The surface this nanobody covers is a patch of strands and loops on a TRAM domain-containing protein from Treponema denticola. Exposed leucines and a tyrosine lie there among charged and polar side chains. Every structure and effect described here is a computed prediction, with no binding measurements behind it.

Target: MTELKGLLENKPCFIVLEKPQLIFSIIQQDGEKIKVKYSGSKAKELKDKLKGSYVKIYGRYISDKIFIAENIVKL

Starting nanobody: EVQLVESGGGLVQAGGSLRLFCAASGFTSGGKTAAWLRQAPGKRREWVALITSGGKLEYADSVKDRFTISRDNAKNTVSLQMNSLKPEDTAIYFCARYSPDGELLWGQGTQVTVSS

In silico complex, binder last:
Amino acid sequence: MTELKGLLENKPCFIVLEKPQLIFSIIQQDGEKIKVKYSGSKAKELKDKLKGSYVKIYGRYISDKIFIAENIVKL
Amino acid sequence: EVQLVESGGGLVQAGGSLRLFCAASGFTSGGKTAAWLRQAPGKRREWVALITSGGKLEYADSVKDRFTISRDNAKNTVSLQMNSLKPEDTAIYFCARYSPDGELLWGQGTQVTVSS
Repeated sequence: MTELKGLLENKPCFIVLEKPQLIFSIIQQDGEKIKVKYSGSKAKELKDKLKGSYVKIYGRYISDKIFIAENIVKL
Repeated sequence: EVQLVESGGGLVQAGGSLRLFCAASGFTSGGKTAAWLRQAPGKRREWVALITSGGKLEYADSVKDRFTISRDNAKNTVSLQMNSLKPEDTAIYFCARYSPDGELLWGQGTQVTVSS
């Protein structure tokens, strides 16, 4: 598990394909933009709660620029 | 019309101080997260200071204990006090605020140049 921190760049997008998903981008301290995907049970709830936030995310990278979140903490 | 305007930049000798100001018009950003970012020539825009909606302050290690972010919600302004400035602080400084939609916005920036 890896820790990721950043500013939300945009409002989260909630979609339902095979399962509910929350998708958003963050900007790390060094300016790097990372796309985050979260499919946990709180995905719909978090859509509005994360808006405009600085966050800490636990999860893992599946590529250089895409991070799969297991847990999201609003700071 | 939505506008963010940074001001207060200029030329200063190393060791000196500057205070930057950020004014927003056309929307109220209130107690939402606000940040200062900077971009040095040839480098990526990085955040250096932020204040969260919960009032928590975060600073980049490179500016910690030298820079102080503050917010005046009544005036819809955010400011950055910069002390003990170093040549490596030379950059264009941008204020970032959130629109009501949750989009991160910033202005044209204000140049800070620190000479040795």

Numbering runs sequentially along each chain, without an antibody scheme. Replacements are always in the binder, and each variant is compared with the parent sequence, the best design up to that point.

What binding outcome is expected from T33D, L50I, T52V and Y98L together?

Prediction: Likely severely impaired. The model cannot place this variant reliably. In the parent, binder T33 (CDR1), T52 (CDR2) and Y98 (CDR3) hydrogen-bond to the target backbone at G52, L75 and L8, respectively. Valine and leucine side chains cannot make such bonds, though no single replacement can be blamed.

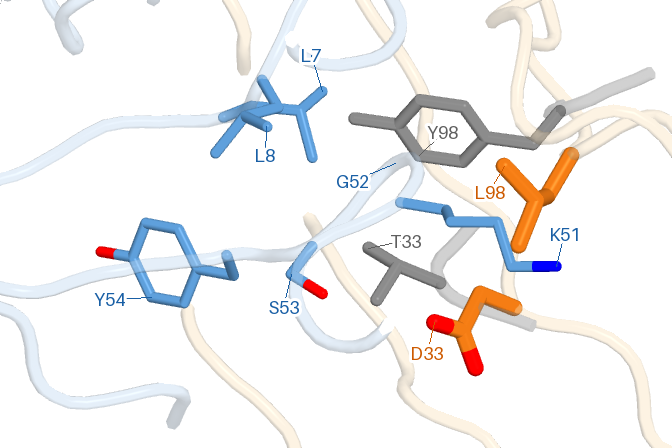
Y98L and T33D near target L8, G52 and Y54, with old side chains gray, new ones orange and target residues blue. Here and below, any dashes link polar atoms that lie close in one sampled model; the text follows the consensus of the predictions, so the two can differ.

Does the A35V, L50D variant gain or lose affinity?

Prediction: It loses a great deal, and its placement is uncertain. Binder L50 in CDR2 rests against target L7 and Y54, while A35 in CDR1 grazes L7. A charge on that greasy patch is plausibly costly, and valine may add crowding.

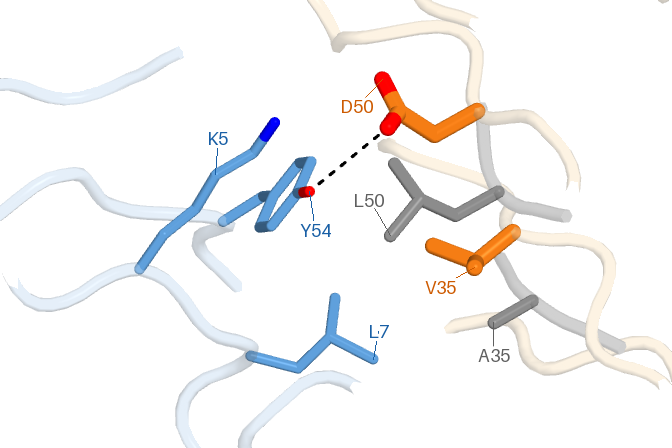
L50D and A35V beside target K5, L7 and Y54.

Do T52F and Y98Q affect binding?

Prediction: They seem to weaken it sharply. No dependable complex emerges. Binder T52 lies against target Y54 and L75, where phenylalanine may be too large, and glutamine removes the ring that meets target L8 and G52.

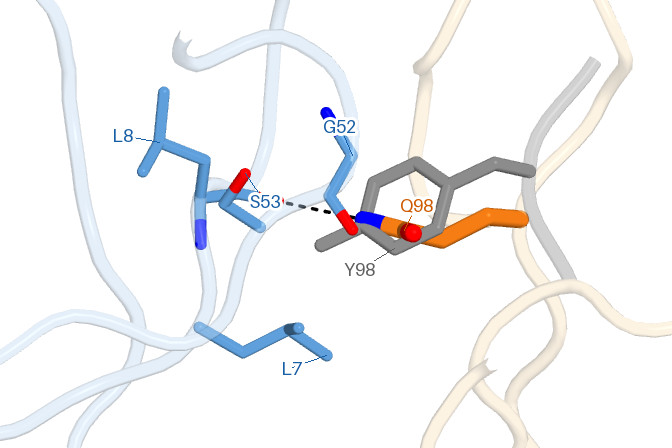
Y98Q near target L7, L8, G52 and S53.

After E58D and Y98V, does the binder attach better?

Prediction: No, less well. Binder D58 in CDR2 gains a salt bridge to target K5 and a hydrogen bond to Y54. But V98 keeps only its contact with target G52, losing L8, and binder W47 and L50 slip off target L7.

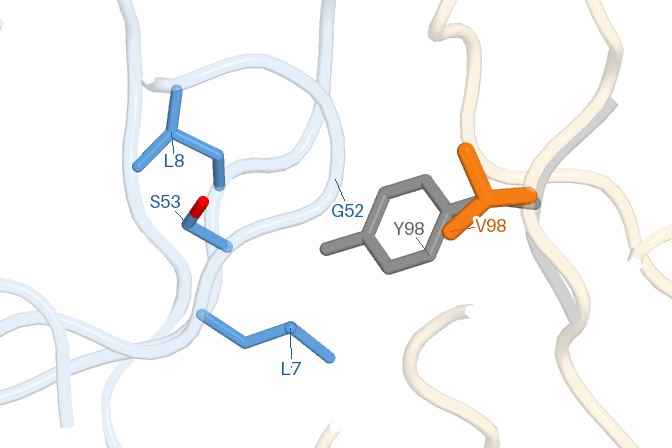
Y98V near target L7, L8, G52 and S53.

Would E58D alone bind more weakly or more strongly?

Prediction: More strongly, most likely. Glutamate simply leans on target Y54, whereas the shorter aspartate also hydrogen-bonds to it and pairs with target K5. This apparently outweighs a lost bond from binder T52 to target L75, and it points to Y98V as the previous variant's problem. E58D joins the parent sequence.

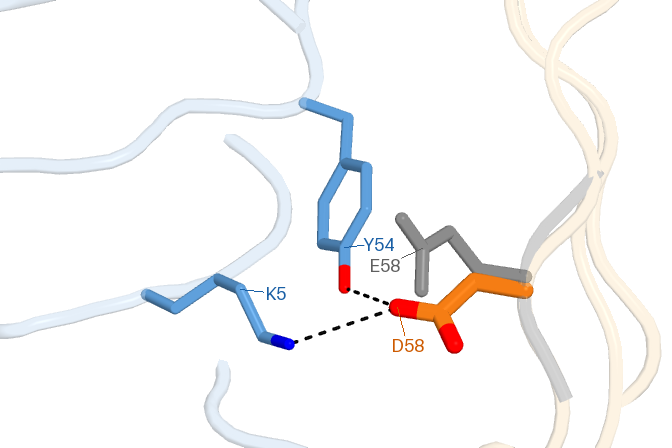
E58D beside target K5 and Y54.

What is the expected outcome of D101E?

Prediction: Likely comparable to the parent, which stays as it is. Either acid at this CDR3 position only brushes target K11 and K51, so the extra length seems to buy nothing.

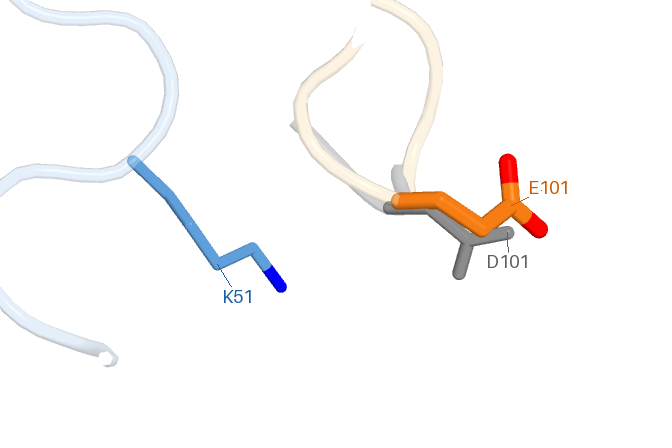
D101E near target K51.

Is affinity gained or lost with L50R, T52R, Y98L and E103G?

Prediction: Much is lost, and the binder finds no settled position. Two arginines replace residues touching target L7, Y54 and L75, probably a poor match for that largely nonpolar surface. The binder also gives up Y98's hydrogen bond and E103's contacts with target N10 and K11.

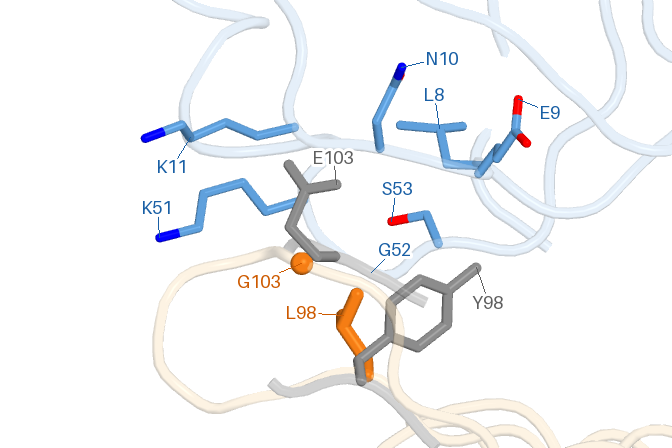
Y98L and E103G, laid onto the earlier design's pose, near target L8, N10, K11 and G52.

Do T33R, Y98F, G102D and E103P change how the binder binds?

Prediction: Apparently so: binding weakens drastically. Without a trustworthy structure, the cause is open. Phenylalanine lacks the hydroxyl that bonds to target L8, arginine adds bulk near target G52, and the other two replacements could reshape CDR3.

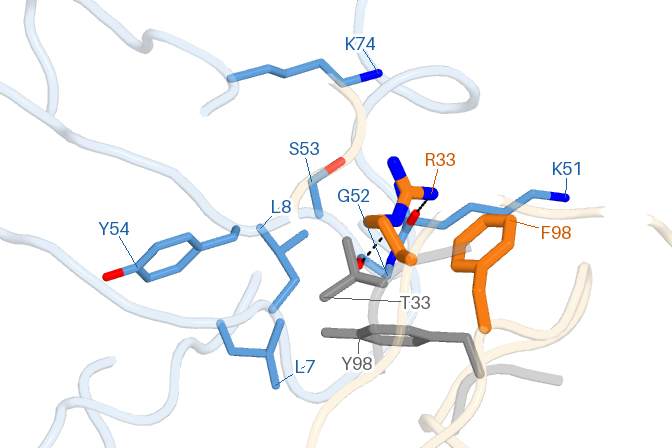
Y98F and T33R near target L8, K51, G52 and Y54.

Does the binder attach better with G31N and L50I?

Prediction: Yes, it does. Binder G31 in CDR1 has no lasting contact, while asparagine hydrogen-bonds to the backbone of target G52. Isoleucine keeps leucine's contacts with target L7 and Y54, and binder framework residue W47 now touches target Q28. The new bond is an appealing explanation, but the pair shares the credit, and both carry forward.

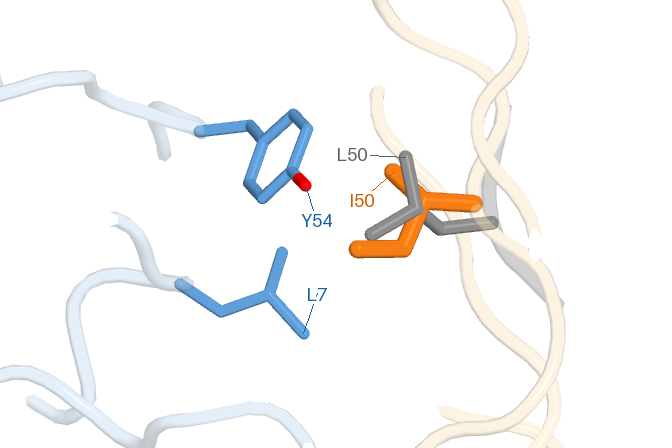
L50I beside target L7 and Y54.

Would Y98F, D101N, G102I and L104V make binding weaker or stronger?

Prediction: Far weaker, most likely, with no reliable binding arrangement. All four lie in CDR3. They remove the hydroxyl bonded to target L8 and put branched side chains at binder positions 102 and 104, possibly disturbing the latter's backbone pairing with target E9.

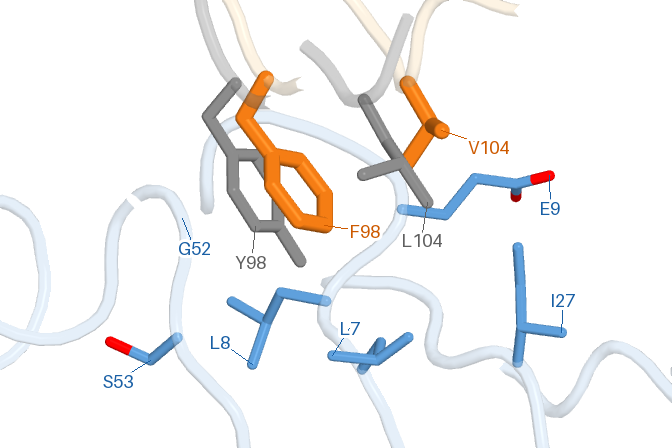
Y98F and L104V near target L8, E9, I27 and G52.

How is G102Q expected to compare with the parent?

Prediction: Likely impaired. Binder G102 skims target E9, N10, K11 and K51. Glutamine makes firmer contact with K51, but the backbone of binder P100 loses its hydrogen bond to that lysine. The loop may need glycine's small size or flexibility.

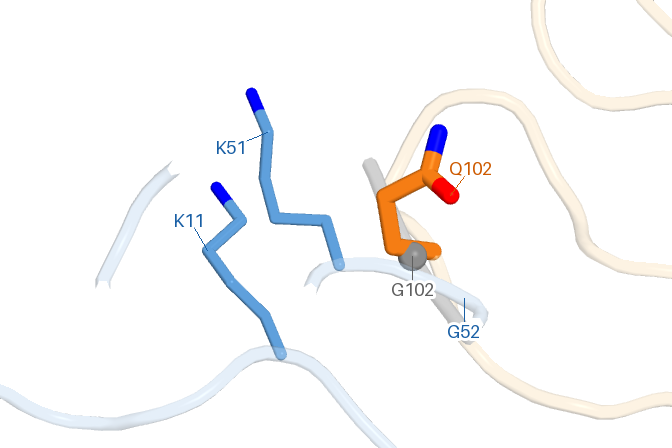
G102Q near target K11, K51 and G52.

Does the N31S, Y98R variant gain affinity or lose it?

Prediction: It loses heavily, and no convincing complex forms. Serine may be too short to reach target G52 as asparagine does, and arginine puts a flexible, charged chain where a flat ring meets target L8.

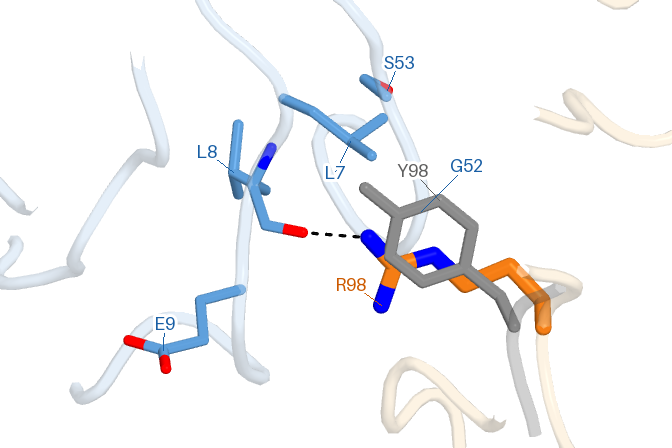
Y98R near target L8, E9, G52 and S53.

Is binding affected by T33L, K56S, D101E and E103D?

Prediction: It seems to be: binding improves. Binder T33 by now only grazes target L7 and G52, while leucine settles against L7 and Y54, extending the hydrophobic contact. Binder S56 in CDR2 has no steady partner, E101 and D103 touch the target only lightly, and L104 loses some contact with target E9. T33L is the likeliest contributor, though it is not tested alone. All four enter the parent sequence.

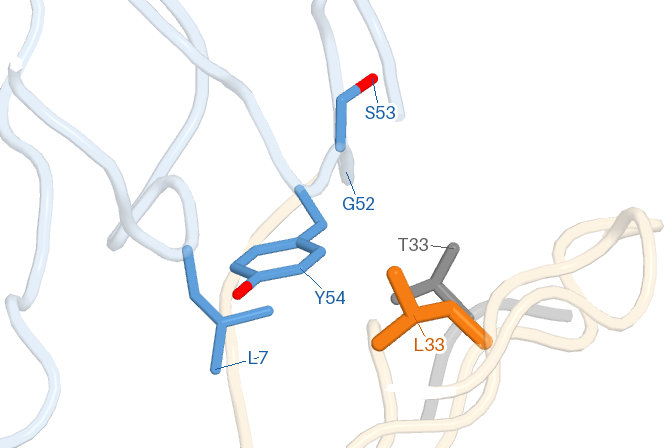
T33L beside target L7, G52, S53 and Y54.

After L33F and D103H, is attachment any better?

Prediction: No, it is poorer. Phenylalanine keeps target L7 but loses Y54, and binder W47 leaves target Q28. Histidine gains a hydrogen bond to target N10, which does not rescue the pair. The ring at binder position 33 may fit less neatly than leucine.

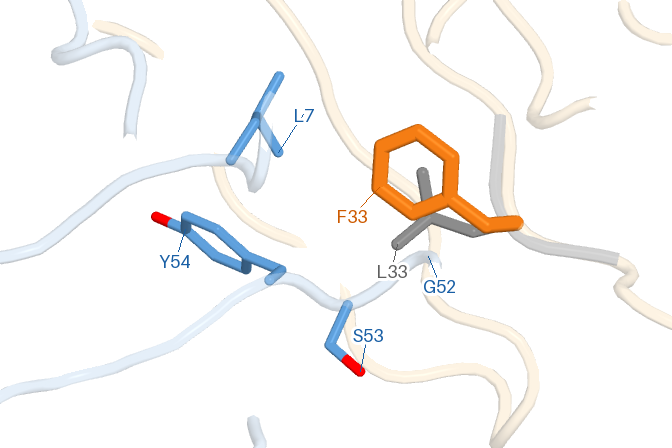
L33F beside target L7, G52, S53 and Y54.

Would Y98T bind more weakly or more strongly than the parent?

Prediction: More weakly, most likely. Threonine still touches target G52 but loses both the packing and the hydrogen bond at L8, and new contacts elsewhere do not compensate. A hydroxyl apparently needs tyrosine's reach to be useful here.

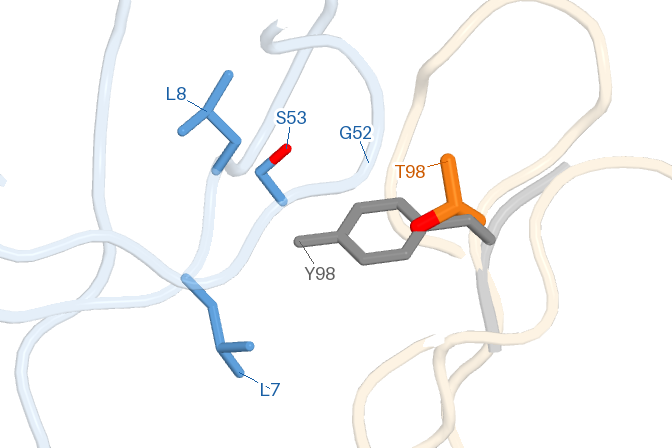
Y98T near target L7, L8, G52 and S53.

What outcome is expected for A35Y, D58T, Y98F and E101D?

Prediction: Likely greatly impaired, with the binder's position unresolved. Threonine cannot form the salt bridge to target K5, phenylalanine cannot hydrogen-bond to target L8, and tyrosine at binder position 35 may crowd target L7. Their separate effects are unknown.

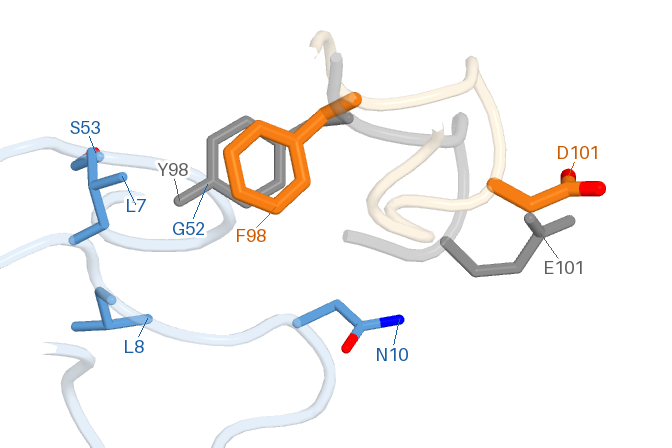
Y98F and E101D near target L8, N10 and G52.

Do N31G, I50L, D58E and E101D raise or lower affinity?

Prediction: They lower it. These returns to starting residues remove the hydrogen bond to target G52, the salt bridge to K5 and the hydrogen bond to Y54. Binder L50 still meets target L7 and Y54, so the lost polar contacts look the more probable cause.

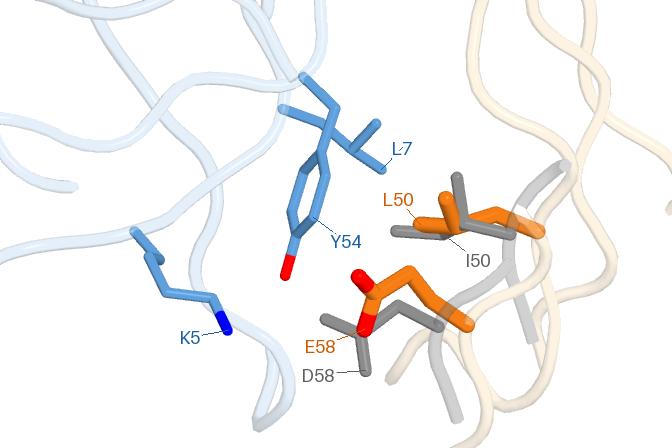
I50L and D58E beside target K5, L7 and Y54.

Does L104Q affect binding?

Prediction: It seems to weaken it. The backbone hydrogen bond between this CDR3 residue and target E9 disappears, as does binder P100's bond to target K51, although binder D103 gains a salt bridge to target K11. Glutamine has the same backbone atoms, so leucine's side chain probably helps hold the loop in place.

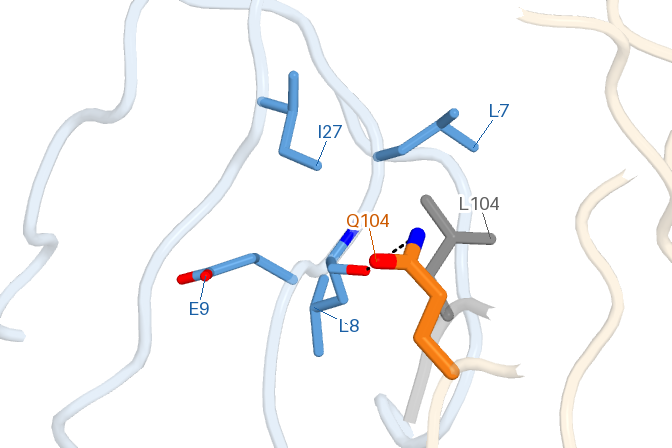
L104Q near target L7, L8, E9 and I27.

The best design overall carries G31N, T33L, L50I, K56S, E58D, D101E and E103D. It is predicted to bind far better than the starting nanobody, with a confidently modelled interface.

Final sequence: EVQLVESGGGLVQAGGSLRLFCAASGFTSGNKLAAWLRQAPGKRREWVAIITSGGSLDYADSVKDRFTISRDNAKNTVSLQMNSLKPEDTAIYFCARYSPEGDLLWGQGTQVTVSS

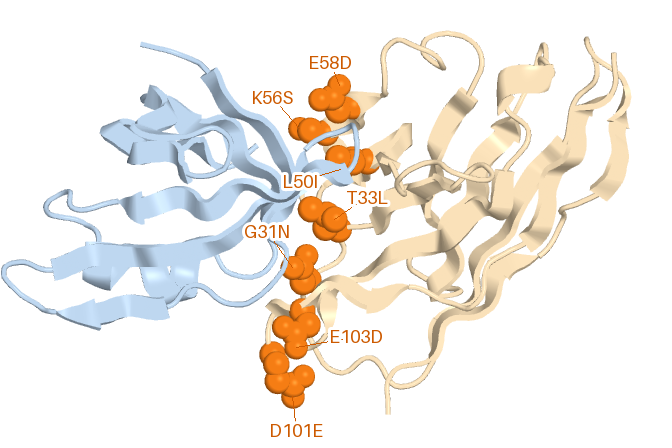
The final complex, with the target pale blue, the binder pale orange and side chains that differ from the start as orange spheres.

The predictions favor covering target L7 and Y54 with hydrophobic side chains: binder L33, I50 and W47, with T52 alongside on target Y54 and L75. Around this core they favor polar groups of the right length: binder D58 for target K5 and Y54, N31 for the backbone of target G52, and Y98 for target L8. Every variant that replaces Y98 fares worse. Binder framework residues R44, E46, W47 and A60 hold the target's Q28–G31 stretch, though none is varied here.

In CDR3, the models prefer G102 and L104, which appear to preserve the binder's backbone bonds to target K51 and E9, while position 101 accepts either acid. Charges at binder positions 33, 50 and 52, and larger residues at 35, appear only in poorly faring combinations and are best treated with caution. Above all, the predictions discourage trading an established hydrogen bond to the target's L8, E9 or K51 for new contacts elsewhere.